Student: The site has a phenylalanine set on a helix among charged neighbors, in an acyl carrier protein from Nonomuraea. Our binder is a nanobody, and numbering runs sequentially along each chain.

Target: MDELTTAVRAAWEQSLNVSVGDDADFFRLGGDSMKAITICAKVEESCQVRPRLRVLFDNPRFDAYVNAVSEIVREKRP

Starting binder: QVQLQESGGGLVQAGGSLRLSCAASGISIEGLIVAWYRQTPGKQRERIAIITRNGKIFYVDSVKGRFTISRDDAKNTMYLQMNSLIPEDTAVYYCNLLDVDDDDPRIFWGRGTQVTVSS

Tutor: That is target Phe57; another ring, Phe27, sits by the binder's CDR2 loop. All structures and binding effects here are computed, not measured. Each step changes the parent, the best binder so far.

Student: Do Asn96Trp and Asp101Glu, in CDR3, enhance binding?

Tutor: No, they reduce predicted binding, and no reliable complex emerges. Asn96 grazed target Ser33, and Asp101 formed a salt bridge with target Arg54. Glutamate keeps the charge, whereas tryptophan may be too bulky.

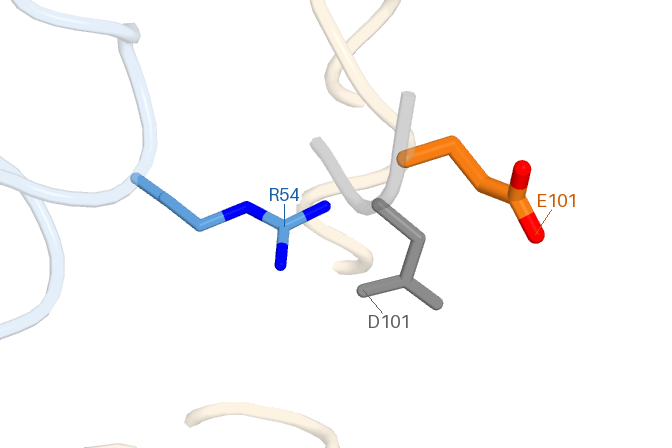
Asp101Glu by target Arg54, with the old side chain gray, the new orange and target residues blue. Here and below, any dashes link polar atoms that lie close in one sampled model; the text follows the consensus of the predictions, so the two can differ.

Student: What happens with Ile50Val in CDR2 and Leu98Ile in CDR3?

Tutor: Predicted binding deteriorates sharply, and the pose becomes uncertain. Ile50 rested on target Phe27, Leu98 on target Ser33 and Phe57. Shortening one and moving the other's branch may spoil the fit against both rings.

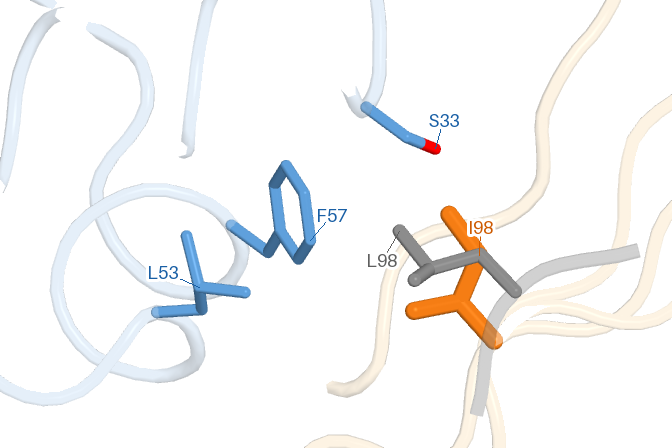
Leu98Ile with target Ser33, Leu53 and Phe57.

Student: Would Thr52Asp in CDR2 with Pro105Phe in CDR3 outcompete the parent?

Tutor: Yes, by a wide predicted margin, so this becomes the parent. Proline touched only target Leu53; phenylalanine also reaches Ser33 and Ile37, plausibly burying more hydrophobic surface. Asp52 keeps threonine's contact with target Phe27, despite the like charge of target Asp25 nearby. Binder Asp102 gains a salt bridge to target Arg52, while framework Tyr37 loses target Asp32.

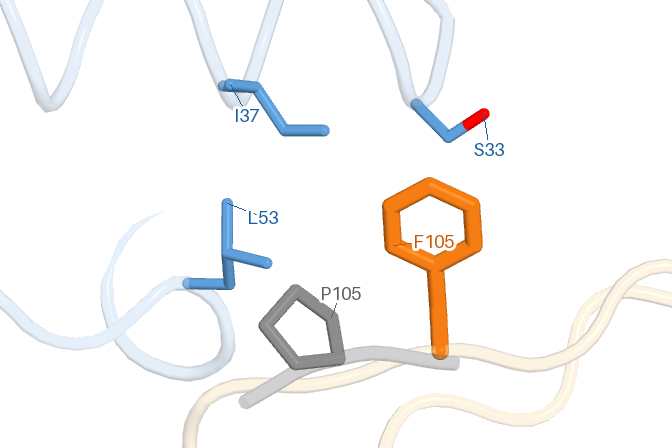
Pro105Phe with target Ser33, Ile37 and Leu53.

Student: Good or bad for binding: Arg53Leu in CDR2 with Asp102Val in CDR3?

Tutor: Bad, in the prediction. Leu53 still meets target Phe57 but lacks arginine's salt bridge to target Asp58. Val102 keeps only a backbone hydrogen bond, to target Arg52, whose charge aspartate had paired. Losing these ion pairs probably matters.

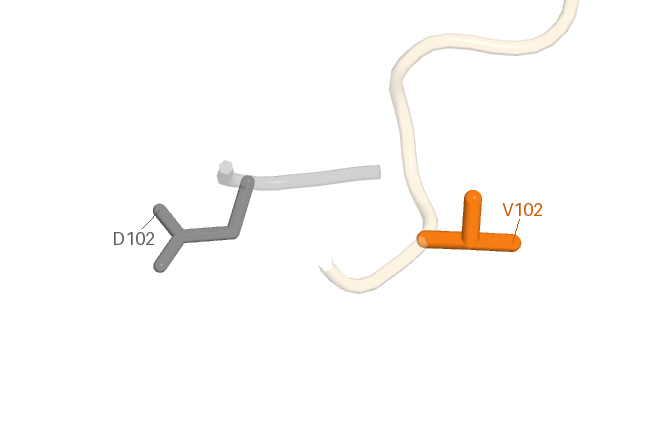
Asp102Val, with the old binder laid onto the new pose and no target residue near enough to draw.

Student: With Arg53Met and Phe105Thr, is binding tightened or loosened?

Tutor: Loosened, by the look of the model. Methionine retains target Phe57 and avoids repelling target Arg54, but cannot pair with Asp58. Threonine only brushes the surface phenylalanine covered. Either loss could be responsible.

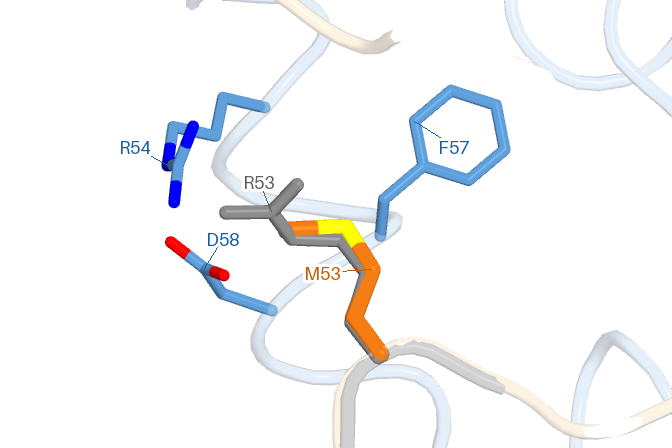
Arg53Met with target Arg54, Phe57 and Asp58.

Student: Do Asp52Asn and Phe58Glu, both in CDR2, enhance binding?

Tutor: No, predicted binding falls steeply, leaving no trustworthy pose. Phe58 lay against target Asp25, Phe27 and Arg28. Asparagine removes one negative charge near Asp25, but glutamate may put another there while sacrificing the ring.

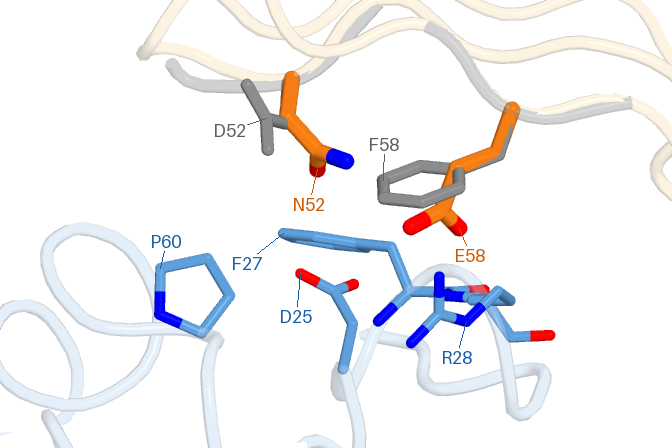
Phe58Glu and Asp52Asn laid onto the parent's pose, with target Asp25, Phe27, Arg28 and Pro60.

Student: What happens with Lys56Ala and Phe58His in that loop?

Tutor: Predicted binding improves, and both carry forward. Lysine hardly reached target Asp25, and alanine makes no lasting contact. Histidine gives up target Phe27 but stays against Asp25 and Arg28, now hydrogen bonding to Asp25. A polar ring seems suited to this charged edge.

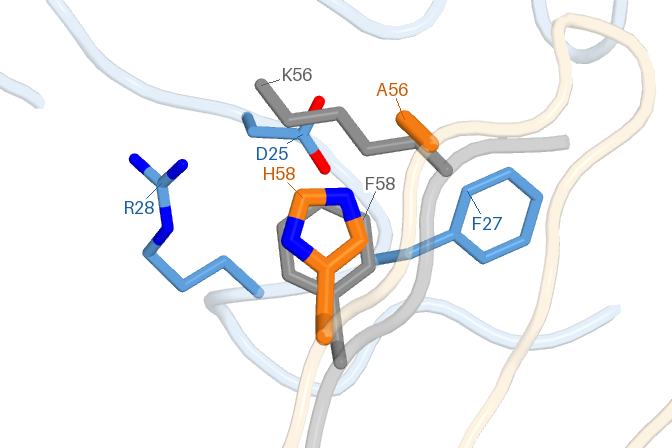
Phe58His and Lys56Ala with target Asp25, Phe27 and Arg28.

Student: Would Asp99Glu with Asp101Leu, in CDR3, outcompete the parent?

Tutor: Yes, the model expects so, making this the new parent. Position 99 has no stable contact either way, and 101 only skims target Arg54 before and after. Binder Phe105 gains target Phe57 as CDR1's Ile33 loses it, but the contacts don't really explain the gain.

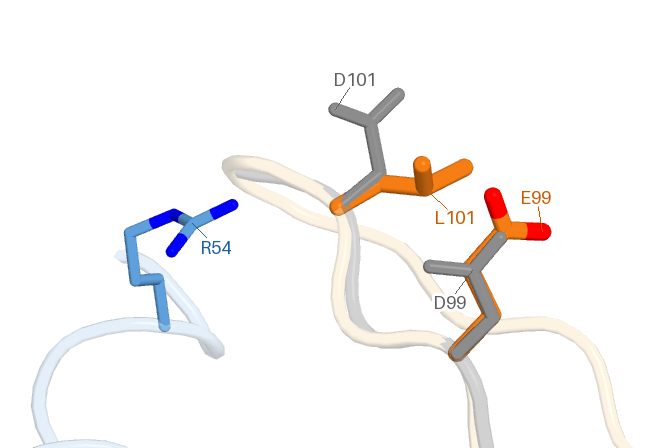
Asp101Leu and Asp99Glu with target Arg54.

Student: Good or bad: Leu98Ile with Asp102Ser?

Tutor: Bad, as modelled. Isoleucine leaves target Phe57 and merely grazes Ser33. Serine keeps the backbone bond to target Arg54 but trades the Arg52 salt bridge for a hydrogen bond. Both look like weaker substitutes.

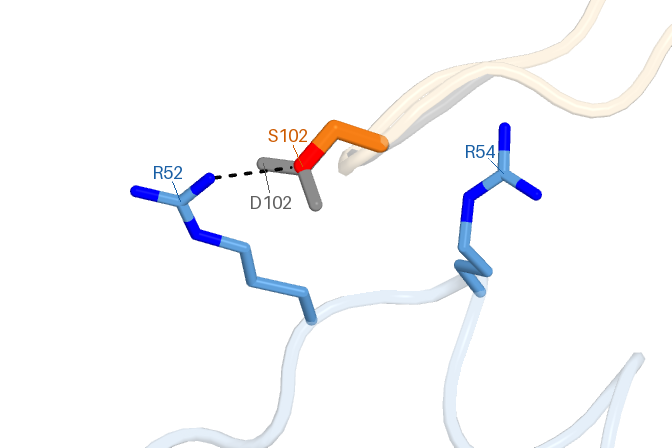
Asp102Ser with target Arg52 and Arg54.

Student: Do Asp104Ser and Phe105Tyr, in CDR3, tighten or loosen binding?

Tutor: Seemingly neither; predicted binding is about level, so the parent stays. Position 104 only brushes target Leu53 either way. Tyrosine loses target Phe57 but still covers Ser33, Ile37 and Leu53, so its hydroxyl appears tolerated.

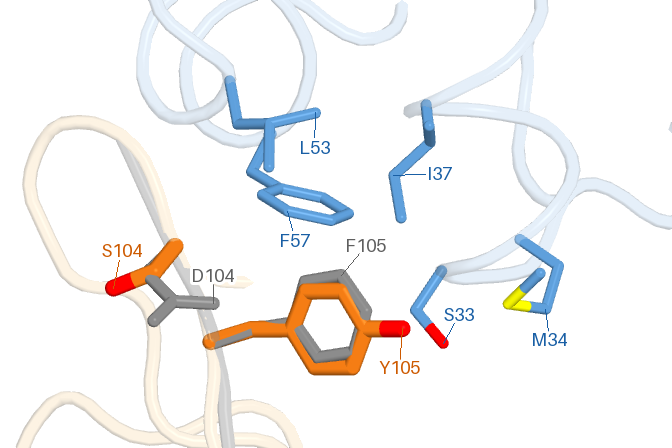
Phe105Tyr and Asp104Ser with target Ser33, Met34, Ile37, Leu53 and Phe57.

Student: Do Ile33Trp in CDR1 and His58Glu enhance binding?

Tutor: No, they greatly reduce predicted binding, and the model cannot place the binder reliably. Tryptophan may crowd target Phe27, where isoleucine fitted. Glutamate would face target Asp25 with a like charge, where histidine made a hydrogen bond.

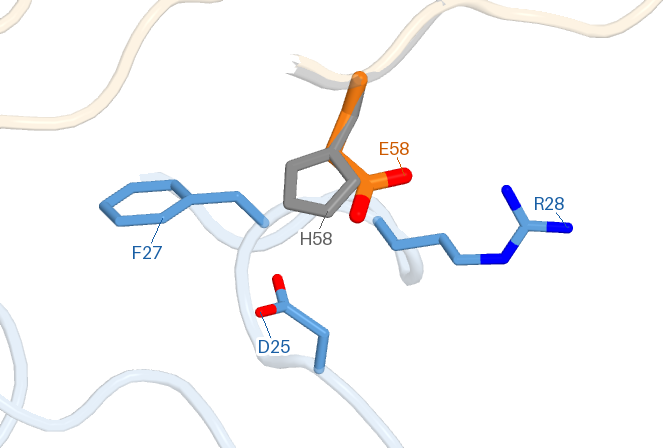
His58Glu laid onto the parent's pose, with target Asp25, Phe27 and Arg28.

Student: What happens with His58Asn and, in CDR3, Val100Gln?

Tutor: Predicted binding deteriorates badly, again without a dependable pose. Asparagine can hydrogen bond but has no ring to lay against target Arg28. Glutamine puts a polar group where valine met target Arg54 and Phe57. Either might disrupt packing.

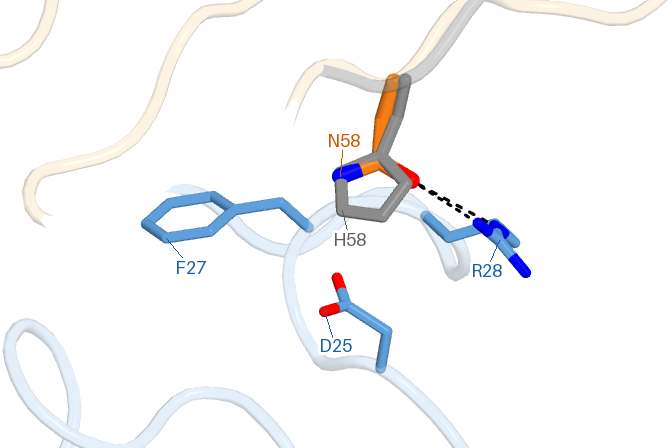
His58Asn with target Asp25, Phe27 and Arg28.

Student: Would reverting with Asp52Thr and Phe105Pro outcompete the parent?

Tutor: No, it is predicted to lose heavily. Threonine still touches target Phe27, but proline misses Ile37 and Phe57. Binder Asn54, Asp102 and Asp103 also lose links to target Asp58, Arg54 and Arg50 respectively, suggesting both loops sit less well.

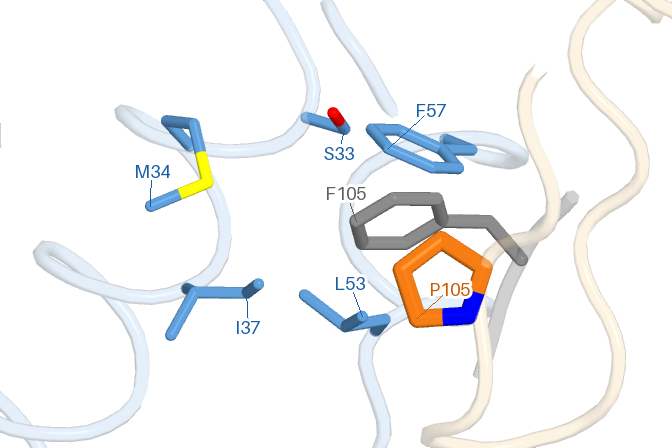
Phe105Pro with target Ser33, Met34, Ile37, Leu53 and Phe57.

Student: Good or bad: Leu101Asn with Asp102Gly?

Tutor: Bad, by the prediction. Asparagine loses leucine's faint touch on target Arg54. Glycine makes backbone bonds to target Leu53 and Arg54 but offers Arg52 no side chain, which plausibly costs more.

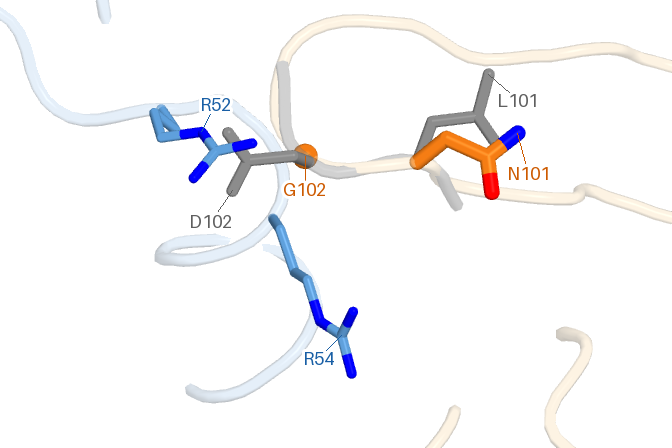
Asp102Gly and Leu101Asn with target Arg52 and Arg54.

Student: With Asp102Ser and Phe105Leu, is binding tightened or loosened?

Tutor: Loosened, the model suggests. Leucine keeps target Ser33, Leu53 and Phe57 but falls short of Ile37. Serine again forfeits the Arg52 salt bridge, a recurring loss that hints at its importance, though it never comes alone.

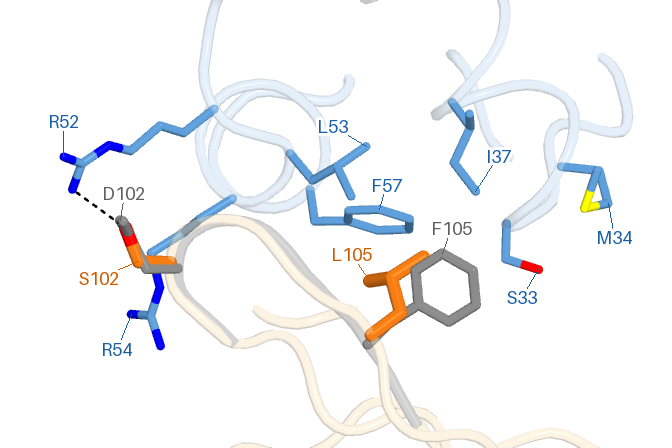
Phe105Leu and Asp102Ser with target Ser33, Met34, Ile37, Arg52, Leu53, Arg54 and Phe57.

Student: Do His58Phe and Leu101Glu enhance binding?

Tutor: No, they reduce predicted binding. Phenylalanine regains target Phe27 but cannot hydrogen bond to Asp25, consistent with a preference for histidine. Glutamate, like leucine, only skims target Arg54, forming no salt bridge.

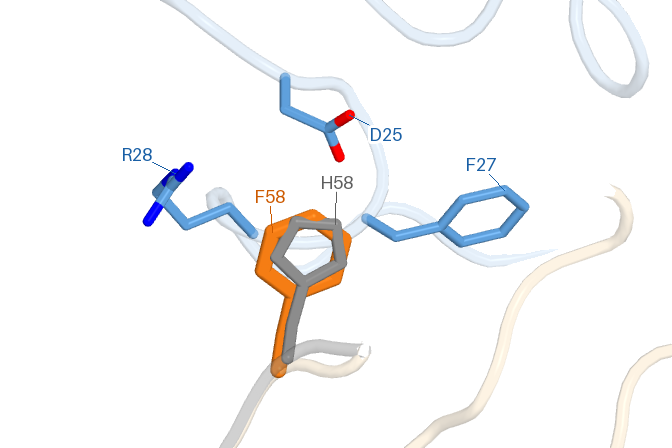
His58Phe with target Asp25, Phe27 and Arg28.

Student: What happens with Asp104Met and Phe105Thr?

Tutor: Predicted binding stays about level, and the parent remains. Methionine grazes target Leu53 as aspartate did, and threonine keeps only Phe57. Binder Ile33 regains Phe57 and Asp102 adds a backbone bond to Leu53, which may compensate. So the ring at 105 is not indispensable.

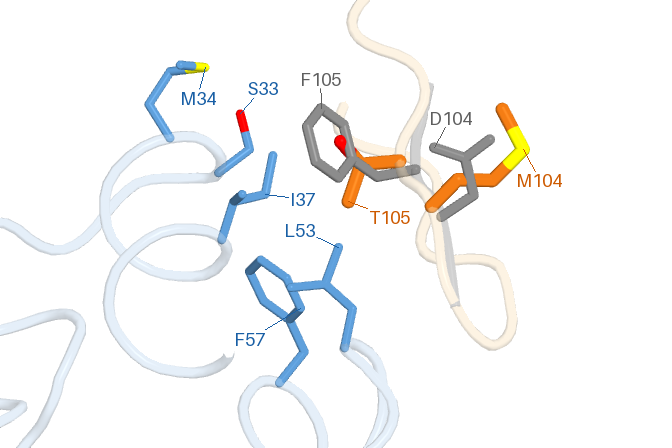
Phe105Thr and Asp104Met with target Ser33, Met34, Ile37, Leu53 and Phe57.

Student: Which design is best overall?

Tutor: The one with Thr52Asp, Lys56Ala, Phe58His, Asp99Glu, Asp101Leu and Pro105Phe. It is predicted to bind far better than the start, with a confidently modelled interface.

Final binder: QVQLQESGGGLVQAGGSLRLSCAASGISIEGLIVAWYRQTPGKQRERIAIIDRNGAIHYVDSVKGRFTISRDDAKNTMYLQMNSLIPEDTAVYYCNLLEVLDDDFRIFWGRGTQVTVSS

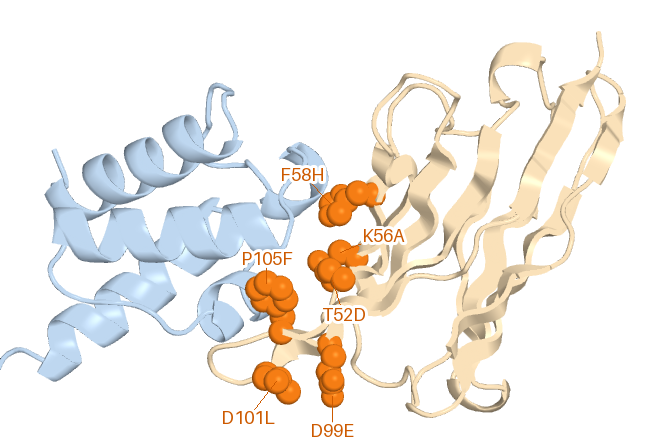
The final complex, with the target pale blue, the binder pale orange and changed side chains as orange spheres.

Student: What does this target want from a binder?

Tutor: The predictions favor hydrophobic cover for its two rings: binder Ile33 and Ile50 on Phe27, and Leu98 and Val100 on Phe57. They favor Asp52 together with Phe105, which spans target Ile37 and Leu53, though tyrosine or threonine at 105 can hold level when 104 also changes.

Around that core they favor matched polar partners: binder His58 for target Asp25, Arg53 for Asp58, Asp102 for Arg52, and Asp103 for Arg50. They disfavor glutamate or asparagine at 58, uncharged residues at 53 or 102, isoleucine at 98, and tryptophan at 33 or 96. Since changes always come in pairs, each single-position preference is an inference.